Interviewer: What surface does the binder have to cover on this target, the acyl carrier protein from Bdellovibrionota?

Designer: Mostly the sides of helices, plus a short loop leading into one of them. It is rich in aspartate and glutamate, with nonpolar side chains set between the acids. The binder is an antibody Fv, with a heavy chain (HC) and a light chain (LC). All structures and all changes in binding here are computed, not measured.

Interviewer: Here are the sequences, numbered sequentially along each chain.
Target: MVQEELISKINVTLSEEFELPIEKLTSEAHLVDDLGLDSLDAVDMLVHIEDELGMKLDVEKVQHARTLGDIYKLIGEVSSDSN
Starting HC and LC: VH: EVKLEESGGGLVQPGGSMKLSCVASGFTLDKYHMNWVRQSPEKGLEWVAEISTGTKRSVTYYAESVKGRFTISSDKSKRSVYLQMNNLRAEDTGIYFCSLQTKLGFYWGQGTLVTVSS VL: QAVVTQESALTTSPGETVTLTCRSSTGALTGLGLVNWVQEKPDHLFTGLIGGTSNRMPGVPARFSGSLIGDKAALTITGAQTDDEAIYFCALRLLPYTVFGGGTKLTVL

Folding the sequences together gives this model.
């Protein structure tokens, strides 16, 4: 799965789960300030991404993410390791 | 109105087992975050475990002091959350509260007393 | 695991403004963390006050407010009343853990 396809699947998942406009889902978007997400949302996000992409994420790393780009990087690291 | 009612506490010997229950009502969430929190004179308020239930599956987290001994679980159809406590120690003595965590804050039950003593 | 620190005790008077603070050993409260404030009255009666750092729970008087001040979370009581005498806990959701502070005993004389 190429990086752009991975980002697209993540963004569709987040848009549907959190009712966020897809145009707000950019690498620079701040999870708290721009998207209004918190650590309750972090668990929901982790579960949905894991199930959609068939991977396991470290919840401590998700908790410390500041931007959506940080989430993309975490997912890219896990996907790269499985290749 | 959110209402949480704990039950199942009592006296138990060290090394024993006990199961706590919490019945929840008054909210219509398709996802929920339920906790067990305990209070003792020596340690104050101590978070014990969390179960976060989504549409597909639940995720559980545990305090280090209880990992491997305690198991949190839920039954959505009964609106209930459970805490199975095994290999109990004197330091597990306290009042155990079920709490619902939301973005607005914590809702609390009235607590159930657990005493671990010879 | 993070350690959450609060003042052990504070004293105020009716009508005064008092601020309670909450700090994590891991530093500034950034990222996805949730800050909650909880009141304890006798006998072990716990009531949630504030969630999401600044959201008042239903039925909580407007004199209670939550905020971030520097690297700390703060609970401010504007115009304290005698029945605000209680123990106040903060809780930080710092996955995979939730960590409670030691509590602040507020005396209102």
């Amino acid at each position: 799965m190429v990086q752009e396809e991975l980002i697209s699947k993540i963004n569709v998942t987040l848009s549907e789960e959190f009712e966020l406009p897809i145009e707000k889902l950019t690498s620079e978007a701040h999870l708290v300030d721009d998207l209004g997400l918190d650590s309750l949302d972090a668990v929901d996000m982790l579960v949905h991404i894991e199930d959609e992409l068939g991977m396991k994420l470290d919840v401590e790393k998700v908790q410390h993410a500041r931007t959506l780009g940080d989430i993309y990087k975490l997912i890219g690291e896990v996907s790269s390791d499985s290749n | 109105e959110v209402k949480l009612e704990e039950s199942g506490g009592g006296l138990v010997q060290p090394g024993g087992s006990m199961k706590l229950s919490c019945v929840a009502s008054g909210f219509t969430l398709d996802k929920y975050h339920m906790n067990w929190v305990r209070q003792s004179p020596e340690k104050g308020l101590e978070w014990v475990a969390e179960i976060s239930t989504g549409t597909k599956r639940s995720v559980t987290y545990y305090a280090e002091s209880v990992k491997g001994r305690f198991t949190i679980s839920s039954d959505k159809s009964k609106r209930s959350v459970y805490l199975q406590m095994n290999n109990l120690r004197a330091e597990d003595t306290g009042i155990y509260f079920c709490s619902l965590q939301t973005k607005l804050g914590f809702y609390w039950g009235q607590g159930t007393l657990v005493t671990v003593s010879s | 695991q993070a350690v959450v620190t609060q003042e052990s005790a504070l004293t105020t008077s009716p009508g005064e403004t008092v601020t309670l603070t909450c700090r994590s050993s891991t530093g500034a409260l950034t990222g996805l963390g949730l800050v909650n404030w909880v009141q304890e009255k006798p006998d072990h009666l716990f009531t949630g006050l504030i969630g999401g750092t600044s959201n008042r729970m239903p039925g909580v008087p407007a004199r209670f407010s939550g905020s971030l001040i520097g690297d700390k979370a703060a609970l401010t009581i504007t115009g304290a009343q005698t029945d605000d005498e209680a123990i106040y806990f903060c809780a930080l959701r710092l996955l995979p853990y939730t960590v409670f502070g030691g509590g602040t005993k507020l005396t209102v004389l």
Where does the starting design touch?

Designer: In CDR-H1, HC K31 forms salt bridges with target E17 and D44, and HC H33 sits on L40. In CDR-H2, HC R57 pairs with target E50 and D51, beside HC K56. In CDR-H3, HC K103 pairs with target D41. On the light chain, L32 and L34 in CDR-L1 and R93, L95 and P96 in CDR-L3 cover the loop around target S39 and run on to V59, E60 and Q63.

Interviewer: Step 1 combines HC K103N with LC R93G. How does it fare?

Designer: It ranks far worse, so the start remains the best design so far. N103 hydrogen-bonds to target D38, but the salt bridge with D41 is gone. G93 has no side chain and makes no steady contact, where R93 had reached S39 and L40. The pose also shifts. Losing positive charge beside acids is a likely cause, though the two changes aren't separated.

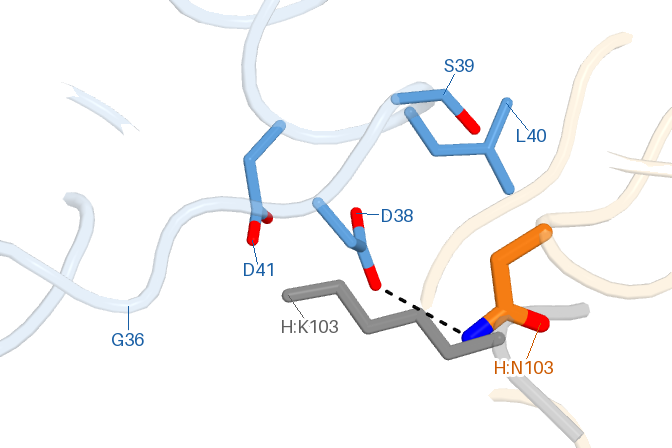
HC K103N near target G36, D38, S39, L40 and D41, with the old side chain gray, the new one orange and the target blue. In every panel, a dashed line is a polar contact in that particular model; the text follows the consensus of the predictions, so the two can differ.

Interviewer: Step 2 is HC R57T/V59A/T102V with LC P96L. Better or worse?

Designer: Predicted binding is reduced, and the start is kept. T57 only grazes target V47 and D51, and the salt bridges of R57 with E50 and D51 disappear. A59 keeps a slight touch on V47, V102 still just brushes L40, and L96 moves from E60 to V59. The shorter side chains at 57 and 59 probably leave part of the helix uncovered, but four changes came together.

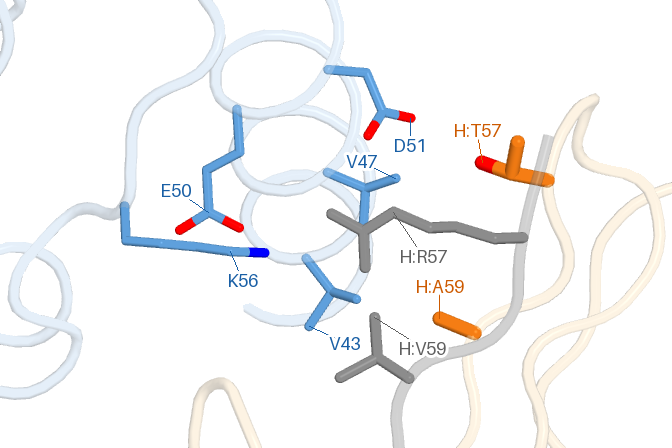
HC R57T and V59A near target V43, V47, E50, D51 and K56.

Interviewer: Step 3 makes HC K103R and LC G31L/L32T/R93T. What does the calculation say?

Designer: It strongly disfavors the set. The variant never settles into a dependable pose, so no new contacts can be read. What is at stake is clear from the best design so far: K103 paired with target D41, L32 lying against L31, L37, D38, S39 and Q63, and R93 on S39 and L40. Threonine is smaller than leucine or arginine, which may weaken the light-chain side. K103R keeps its charge, so charge loss there can't be the reason.

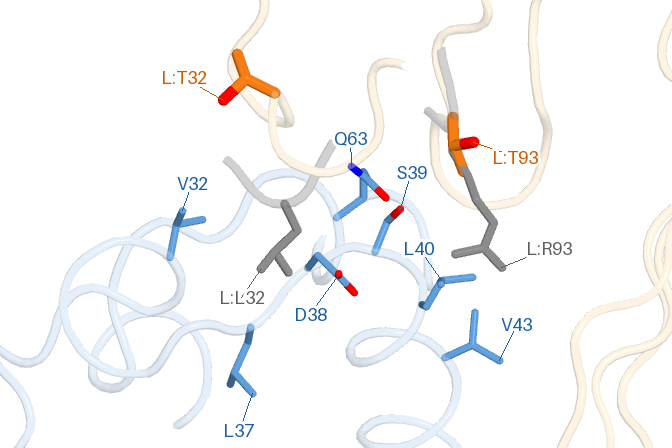
LC L32T and R93T laid onto the earlier design's pose, near target V32, L37, D38, S39, L40, V43 and Q63.

Interviewer: Step 4 is HC S52D/T55Q with LC L34Y/L95I. Where does it land?

Designer: It scores below the best design so far, which stays in place. D52 now rests on target V43, while Q55 has no steady contact. Y34 keeps D38 but loses L40. I95 holds its backbone hydrogen bond to Q63 and still covers S39, V59 and Q63, trading V43 for A42 and V62. Elsewhere, HC K56 leaves D51 and R57 leaves V47. Adding a negative charge at 52, facing an acidic target, is one plausible cost.

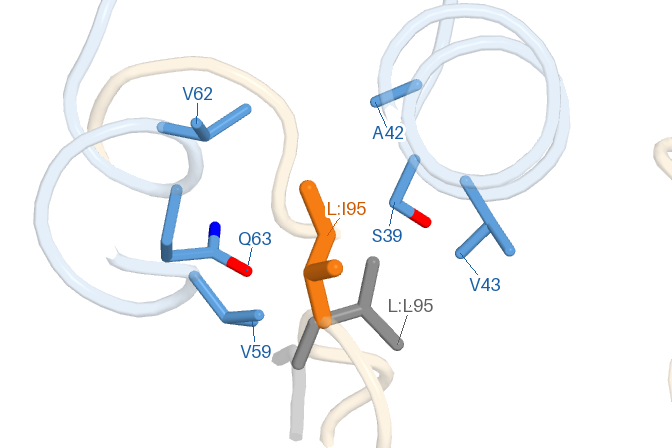
LC L95I near target S39, A42, V43, V59, V62 and Q63.

Interviewer: Step 5 brings HC R57P/K103L and LC L94P/L95F. Does that help?

Designer: No, it ranks worse, and the start is still carried forward. The binder takes a different pose. P57 and P94 make no steady contact, and L103 sits on target Q63 instead of pairing with D41. F95 ends up by E17, F18 and D44, far from the S39, V43, V59 and Q63 group that L95 covered. Loss of the charge at 103 may contribute, but no change is isolated.

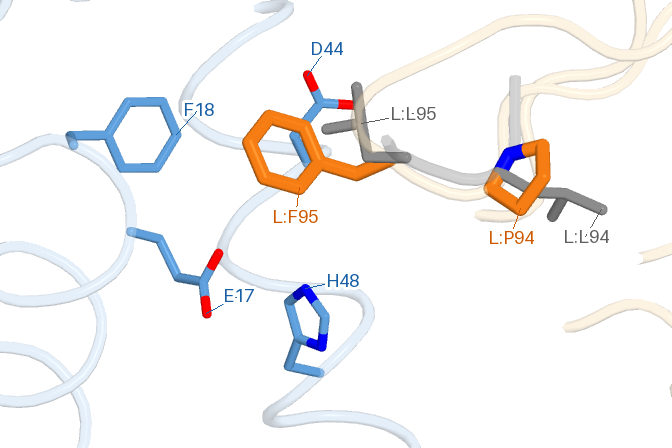
LC L95F and L94P, with the old binder laid onto the new pose, near target E17, F18, D44 and H48.

Interviewer: Step 6 is HC K56R/F106S with LC L32W/R93K. What happens?

Designer: Predicted binding is improved, and this becomes the best design so far. W32 keeps all the contacts of L32, adds target A42, and its side chain hydrogen-bonds to the backbone of Q63. R56 stays on D51 and also bonds to its backbone. K93 still covers S39 and L40, now with a backbone hydrogen bond to S39. Position 106 touches nothing before or after. HC R57 loses its contacts with V47, E50 and D51, so the gain isn't uniform. The large aromatic surface of W32 is a likely contributor, though not a proven one.

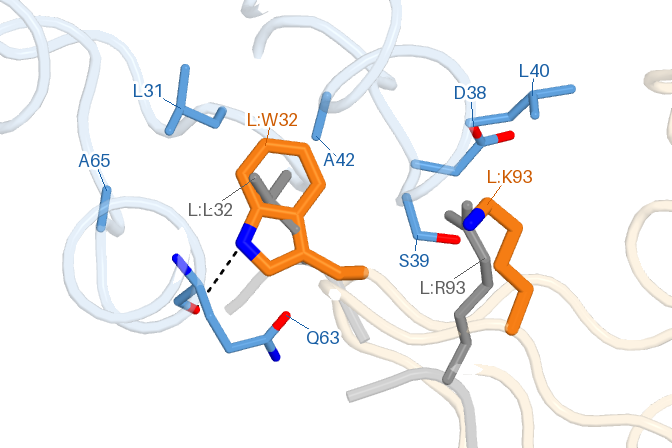
LC L32W and R93K near target L31, D38, S39, L40, A42, Q63 and A65.

Interviewer: Step 7 puts HC H33K and K103N on that design. The outcome?

Designer: It is expected to reduce affinity by a large margin, so step 6 stands. K33 gains a salt bridge with target D44 and still meets L40, but loses V43. N103 only grazes D38 and L40, where K103 had paired with D38 and D41. The pose shifts, and HC K31 swaps E17 for D38 and D41. The new charge at 33 apparently doesn't make up for the one lost at 103.

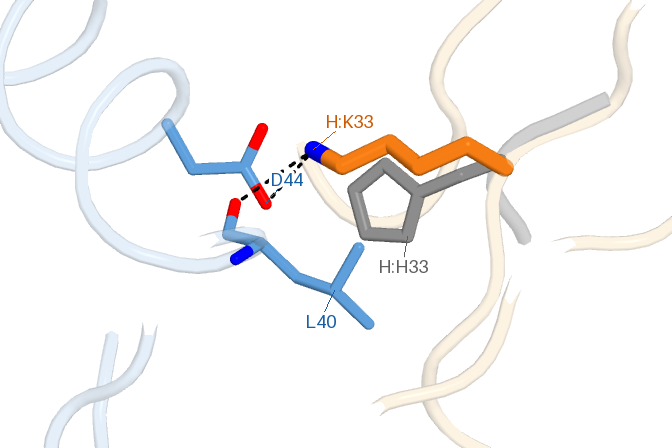
HC H33K, with the old binder laid onto the new pose, near target L40 and D44.

Interviewer: Step 8 is HC V59I with LC G33Q. How does it rank?

Designer: It ranks better and is the new best design so far. I59, in CDR-H2, reaches target L46 as well as V47. Q33, in CDR-L1, makes only light contact with S39 and Q63. HC R57 regains its salt bridge with E50, while LC W32 loses its hold on S39 and Q63. The extra nonpolar bulk of isoleucine suits the valine and leucine beneath it, which probably helps.

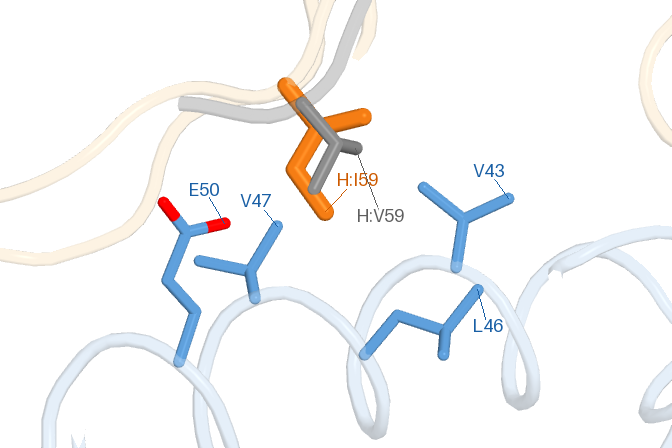
HC V59I near target V43, L46, V47 and E50.

Interviewer: Step 9 takes that HC I59 to M and adds LC P96K. Does the design hold up?

Designer: It falls far below the best design so far, which is unchanged. M59 covers target V43 and V47 but leaves L46. K96 stays on V59 and drops E60, without pairing with that acid. HC K31 also loses its salt bridge with E17, and HC H33 loses V43. These contacts are only modestly different, so they don't really explain so large a drop.

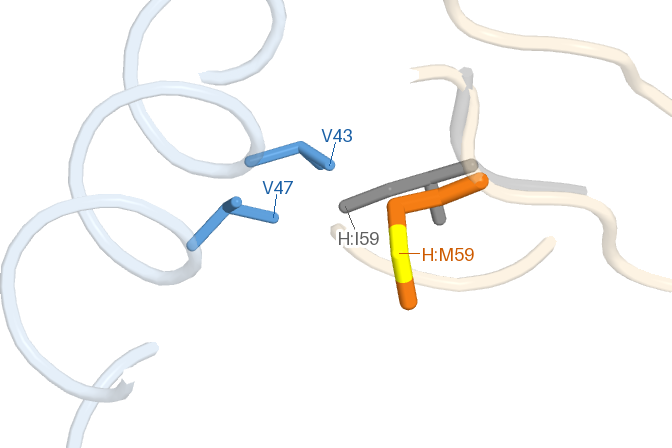
HC I59M, with the old binder laid onto the new pose, near target V43 and V47.

Interviewer: Step 10 is HC T53I and LC K93D. What is predicted?

Designer: Much weaker binding, so step 8 is kept. D93 hydrogen-bonds to target S39 through its side chain, but gives up the backbone bond to S39 and the contacts with L40 and V43. I53 has no steady contact. HC K31 loses E17, and HC H33 loses its bond to D44. A negative charge at LC 93 is a poor match for such an acidic surface, which may be the main trouble.

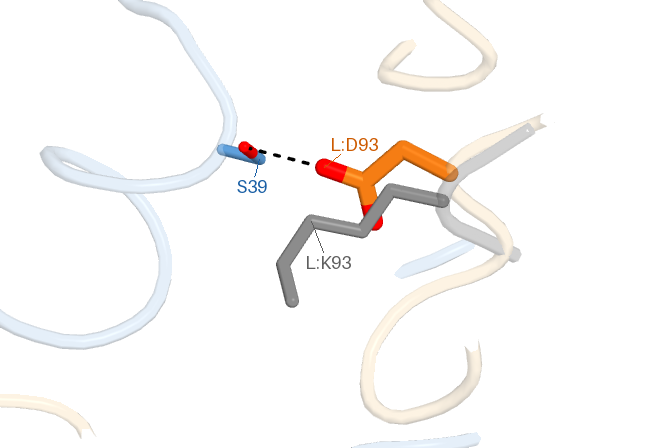
LC K93D, with the old binder laid onto the new pose, near target S39.

Interviewer: Step 11 pairs HC S52I with LC K93G. Any better?

Designer: The calculation disfavors it heavily, and step 8 remains the reference. G93 merely brushes target S39, so the backbone bond and the cover over L40 and V43 are lost. I52 does settle on V43, but neighboring I59 lets go of L46 and V47. With no side chain at 93, that part of the interface is probably left too bare.

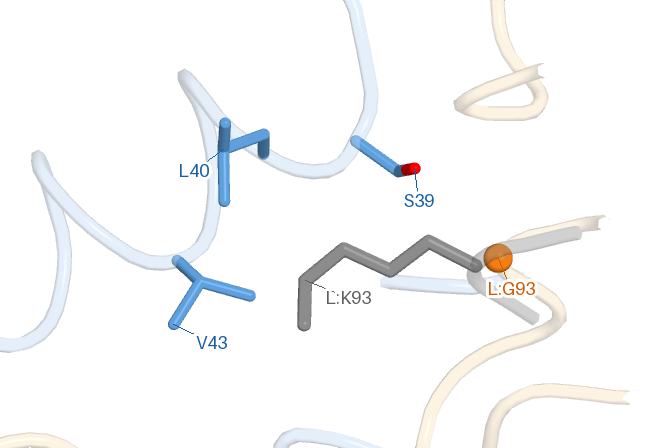
LC K93G near target S39, L40 and V43.

Interviewer: Step 12 changes HC R57L and LC L94Y. Where does it rank?

Designer: Above the best design so far, whose place it takes. L57 gives up the salt bridge with target E50, yet lies against V47, E50 and D51. Y94, in CDR-L3, sits firmly on Q63, which L94 only grazed. LC W32 regains S39 and now bonds to the side chain of Q63. The larger aromatic ring at 94 is a reasonable source of the gain, but the two changes weren't tried apart.

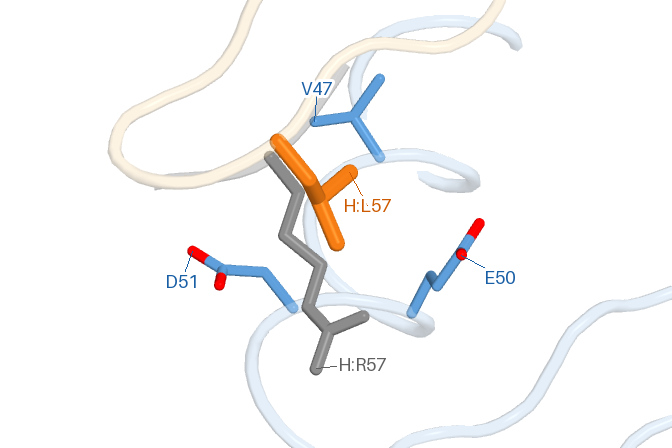
HC R57L near target V47, E50 and D51.

Interviewer: Step 13 is HC T53R/I59Y/K103F with LC Y94M. The verdict?

Designer: It ranks far worse, leaving step 12 in place. No reliable pose emerges, so its contacts can't be described. The changes put at risk K103's salt bridges with target D38 and D41, I59's cover of L46 and V47, and Y94's seat on Q63. Phenylalanine can't replace the charge at 103, which may matter most, but that is a guess among four changes.

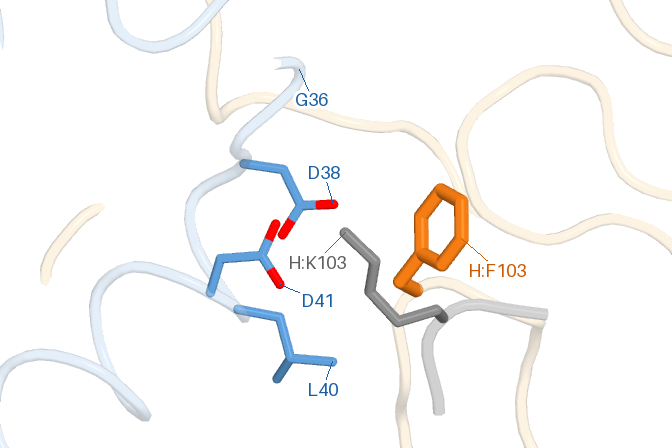
HC K103F laid onto the earlier design's pose, near target G36, D38, L40 and D41.

Interviewer: Step 14 enlarges several side chains: HC S52M/T55Y/T102W and LC G31K. Does the bulk pay?

Designer: Not in the predictions: it scores far below step 12, which is kept. M52 settles on target V43, and Y55 gains V47 and a hydrogen bond to D44. W102 has no steady contact, and K31 on the light chain only brushes V32 and D38, as G31 did. Meanwhile HC H33 loses V43 and D44, and L57 loses V47. The larger side chains at 52 and 55 may be crowding out good neighbors.

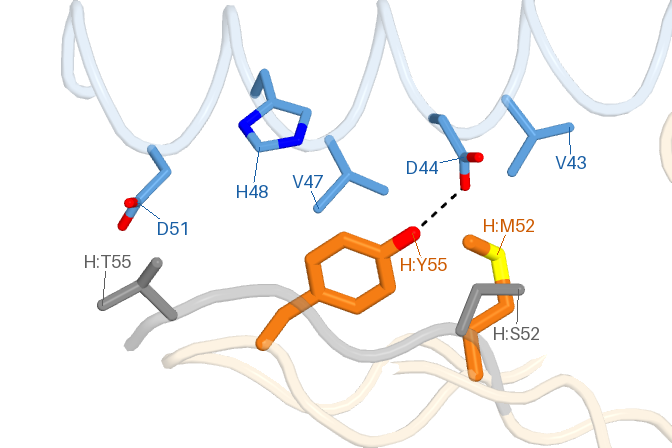
HC S52M and T55Y near target V43, D44, V47, H48 and D51.

Interviewer: Step 15 is a pair on the heavy chain, E50D and K103F. And the result?

Designer: Again a large predicted loss, and step 12 carries on. The model has no trustworthy pose to read. HC E50 had only a slight touch on target V43, while K103 paired with D38 and D41 and lay over L40. Removing that positive charge is the likelier cause, but E50D isn't cleared.

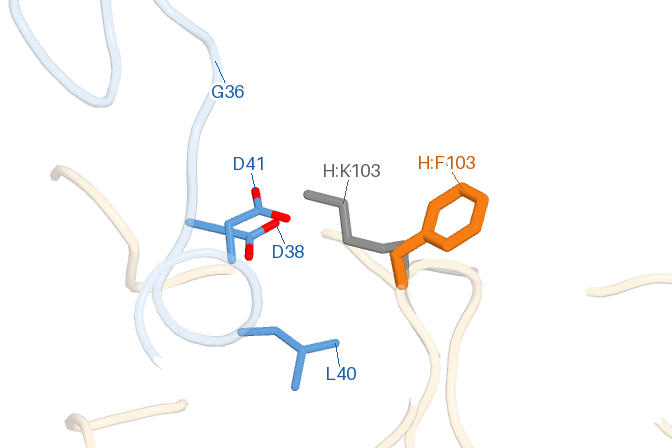
HC K103F laid onto the earlier design's pose, near target G36, D38, L40 and D41.

Interviewer: Step 16 is HC S52Y/T55Y with LC L34S/K93L. How does it do?

Designer: It is expected to reduce affinity greatly, so step 12 is still the best design so far. Y52 covers target V43 and V47, and Y55 makes a backbone hydrogen bond to D51. S34 bonds to D38 but leaves L40. L93 keeps K93's contacts with S39 and L40, without the charge. The clearest loss is HC H33, which drops L40, V43 and D44. As in step 14, bulk at 52 and 55 may be displacing it.

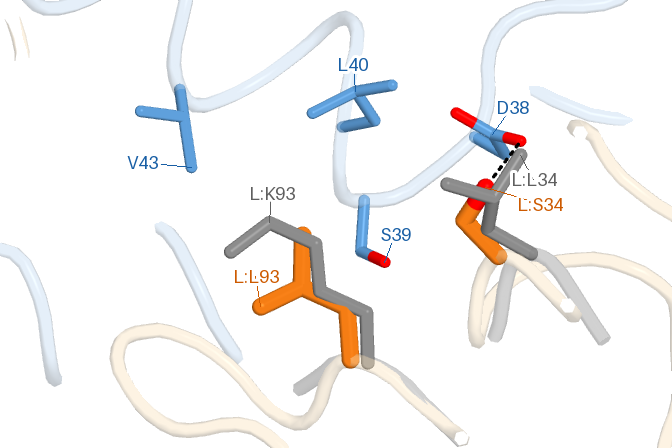
LC K93L and L34S near target D38, S39, L40 and V43.

Interviewer: Step 17 is HC L57I with LC K93E/L95E/P96S. Does it gain anything?

Designer: It ranks far worse, and step 12 is retained. I57 keeps every contact of L57. E93 holds its backbone bond to target S39 but no longer covers S39 or L40. E95 loses V59, V62 and the backbone bond to Q63, though it touches S39 and A42. S96 stays on V59 and adds a bond to Q63. Two new negative charges against an acidic, partly nonpolar surface are the probable problem.

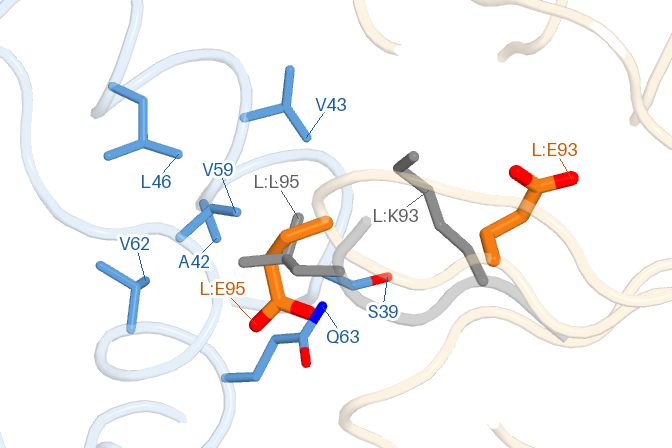
LC L95E and K93E near target S39, A42, V43, L46, V59, V62 and Q63.

Interviewer: Step 18 is LC T30V/L95W. What does the larger side chain at 95 do?

Designer: Predicted binding is much reduced, and step 12 stays ahead. W95 spreads over target S39, A42, V43, L46, V62 and Q63, but loses V59 and the backbone bond to Q63. V30 touches nothing, as T30 did. Around them, LC Y94 leaves Q63, W32 loses its bond there, and HC L57 leaves V47. Tryptophan is probably too big for this spot.

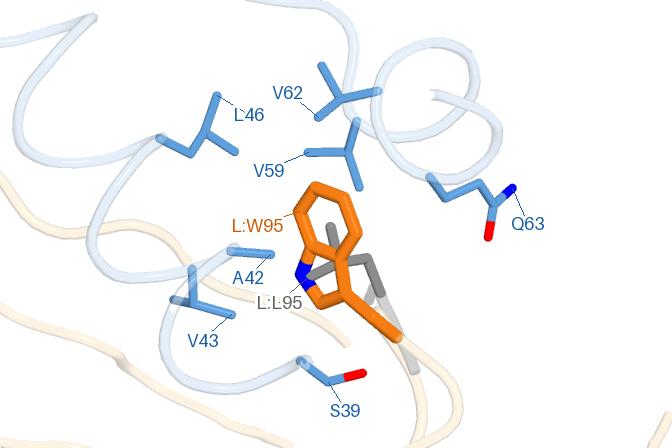
LC L95W near target S39, A42, V43, L46, V59, V62 and Q63.

Interviewer: So which design is best overall?

Designer: The one from step 12. It combines HC K56R/R57L/V59I/F106S with LC L32W/G33Q/R93K/L94Y, and its predicted binding is far above the start. Whether it really binds is unknown.
Final HC and LC: VH: EVKLEESGGGLVQPGGSMKLSCVASGFTLDKYHMNWVRQSPEKGLEWVAEISTGTRLSITYYAESVKGRFTISSDKSKRSVYLQMNNLRAEDTGIYFCSLQTKLGSYWGQGTLVTVSS VL: QAVVTQESALTTSPGETVTLTCRSSTGALTGWQLVNWVQEKPDHLFTGLIGGTSNRMPGVPARFSGSLIGDKAALTITGAQTDDEAIYFCALKYLPYTVFGGGTKLTVL

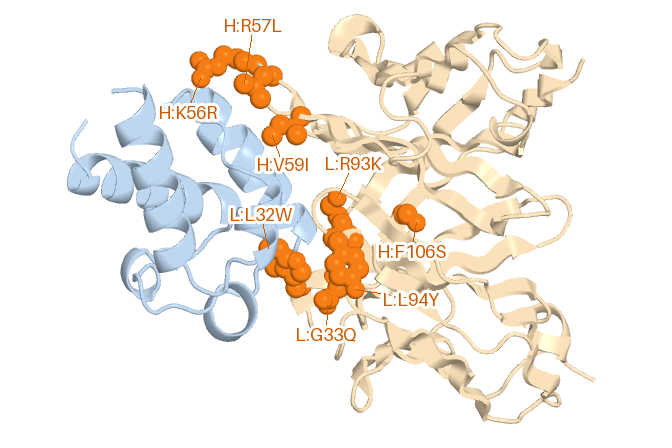
The whole final complex, with the target pale blue, the binder pale orange and the side chains that differ from the start as orange spheres.

Interviewer: What does this target want from a binder?

Designer: The predictions favor positive charge facing the acids, and well-fitted nonpolar or aromatic side chains between them. HC K103 should stay lysine, near target D38 and D41: N, L, F and even R all came with losses, though always alongside other changes. HC R56 suits D51, and HC H33 serves L40, V43 and D44.

HC 59 favors isoleucine over V47 and L46; sets with A, M or Y there fell. HC 57 needs reach along V47, E50 and D51, which leucine gives without a charge, while T and P lost contact.

On the light chain, W32 and Y94 give aromatic cover around S39 and Q63. LC 93 does best as lysine, and sets with G, T, D, E or L there all fell. LC 95 favors leucine, against V59, V62 and Q63; I, F, E and W all came with losses.

Avoid new negative charge on this face, and be wary of bulk at HC 52 and 55. Most of these changes were tried in groups, so each lesson is a leaning, not a rule.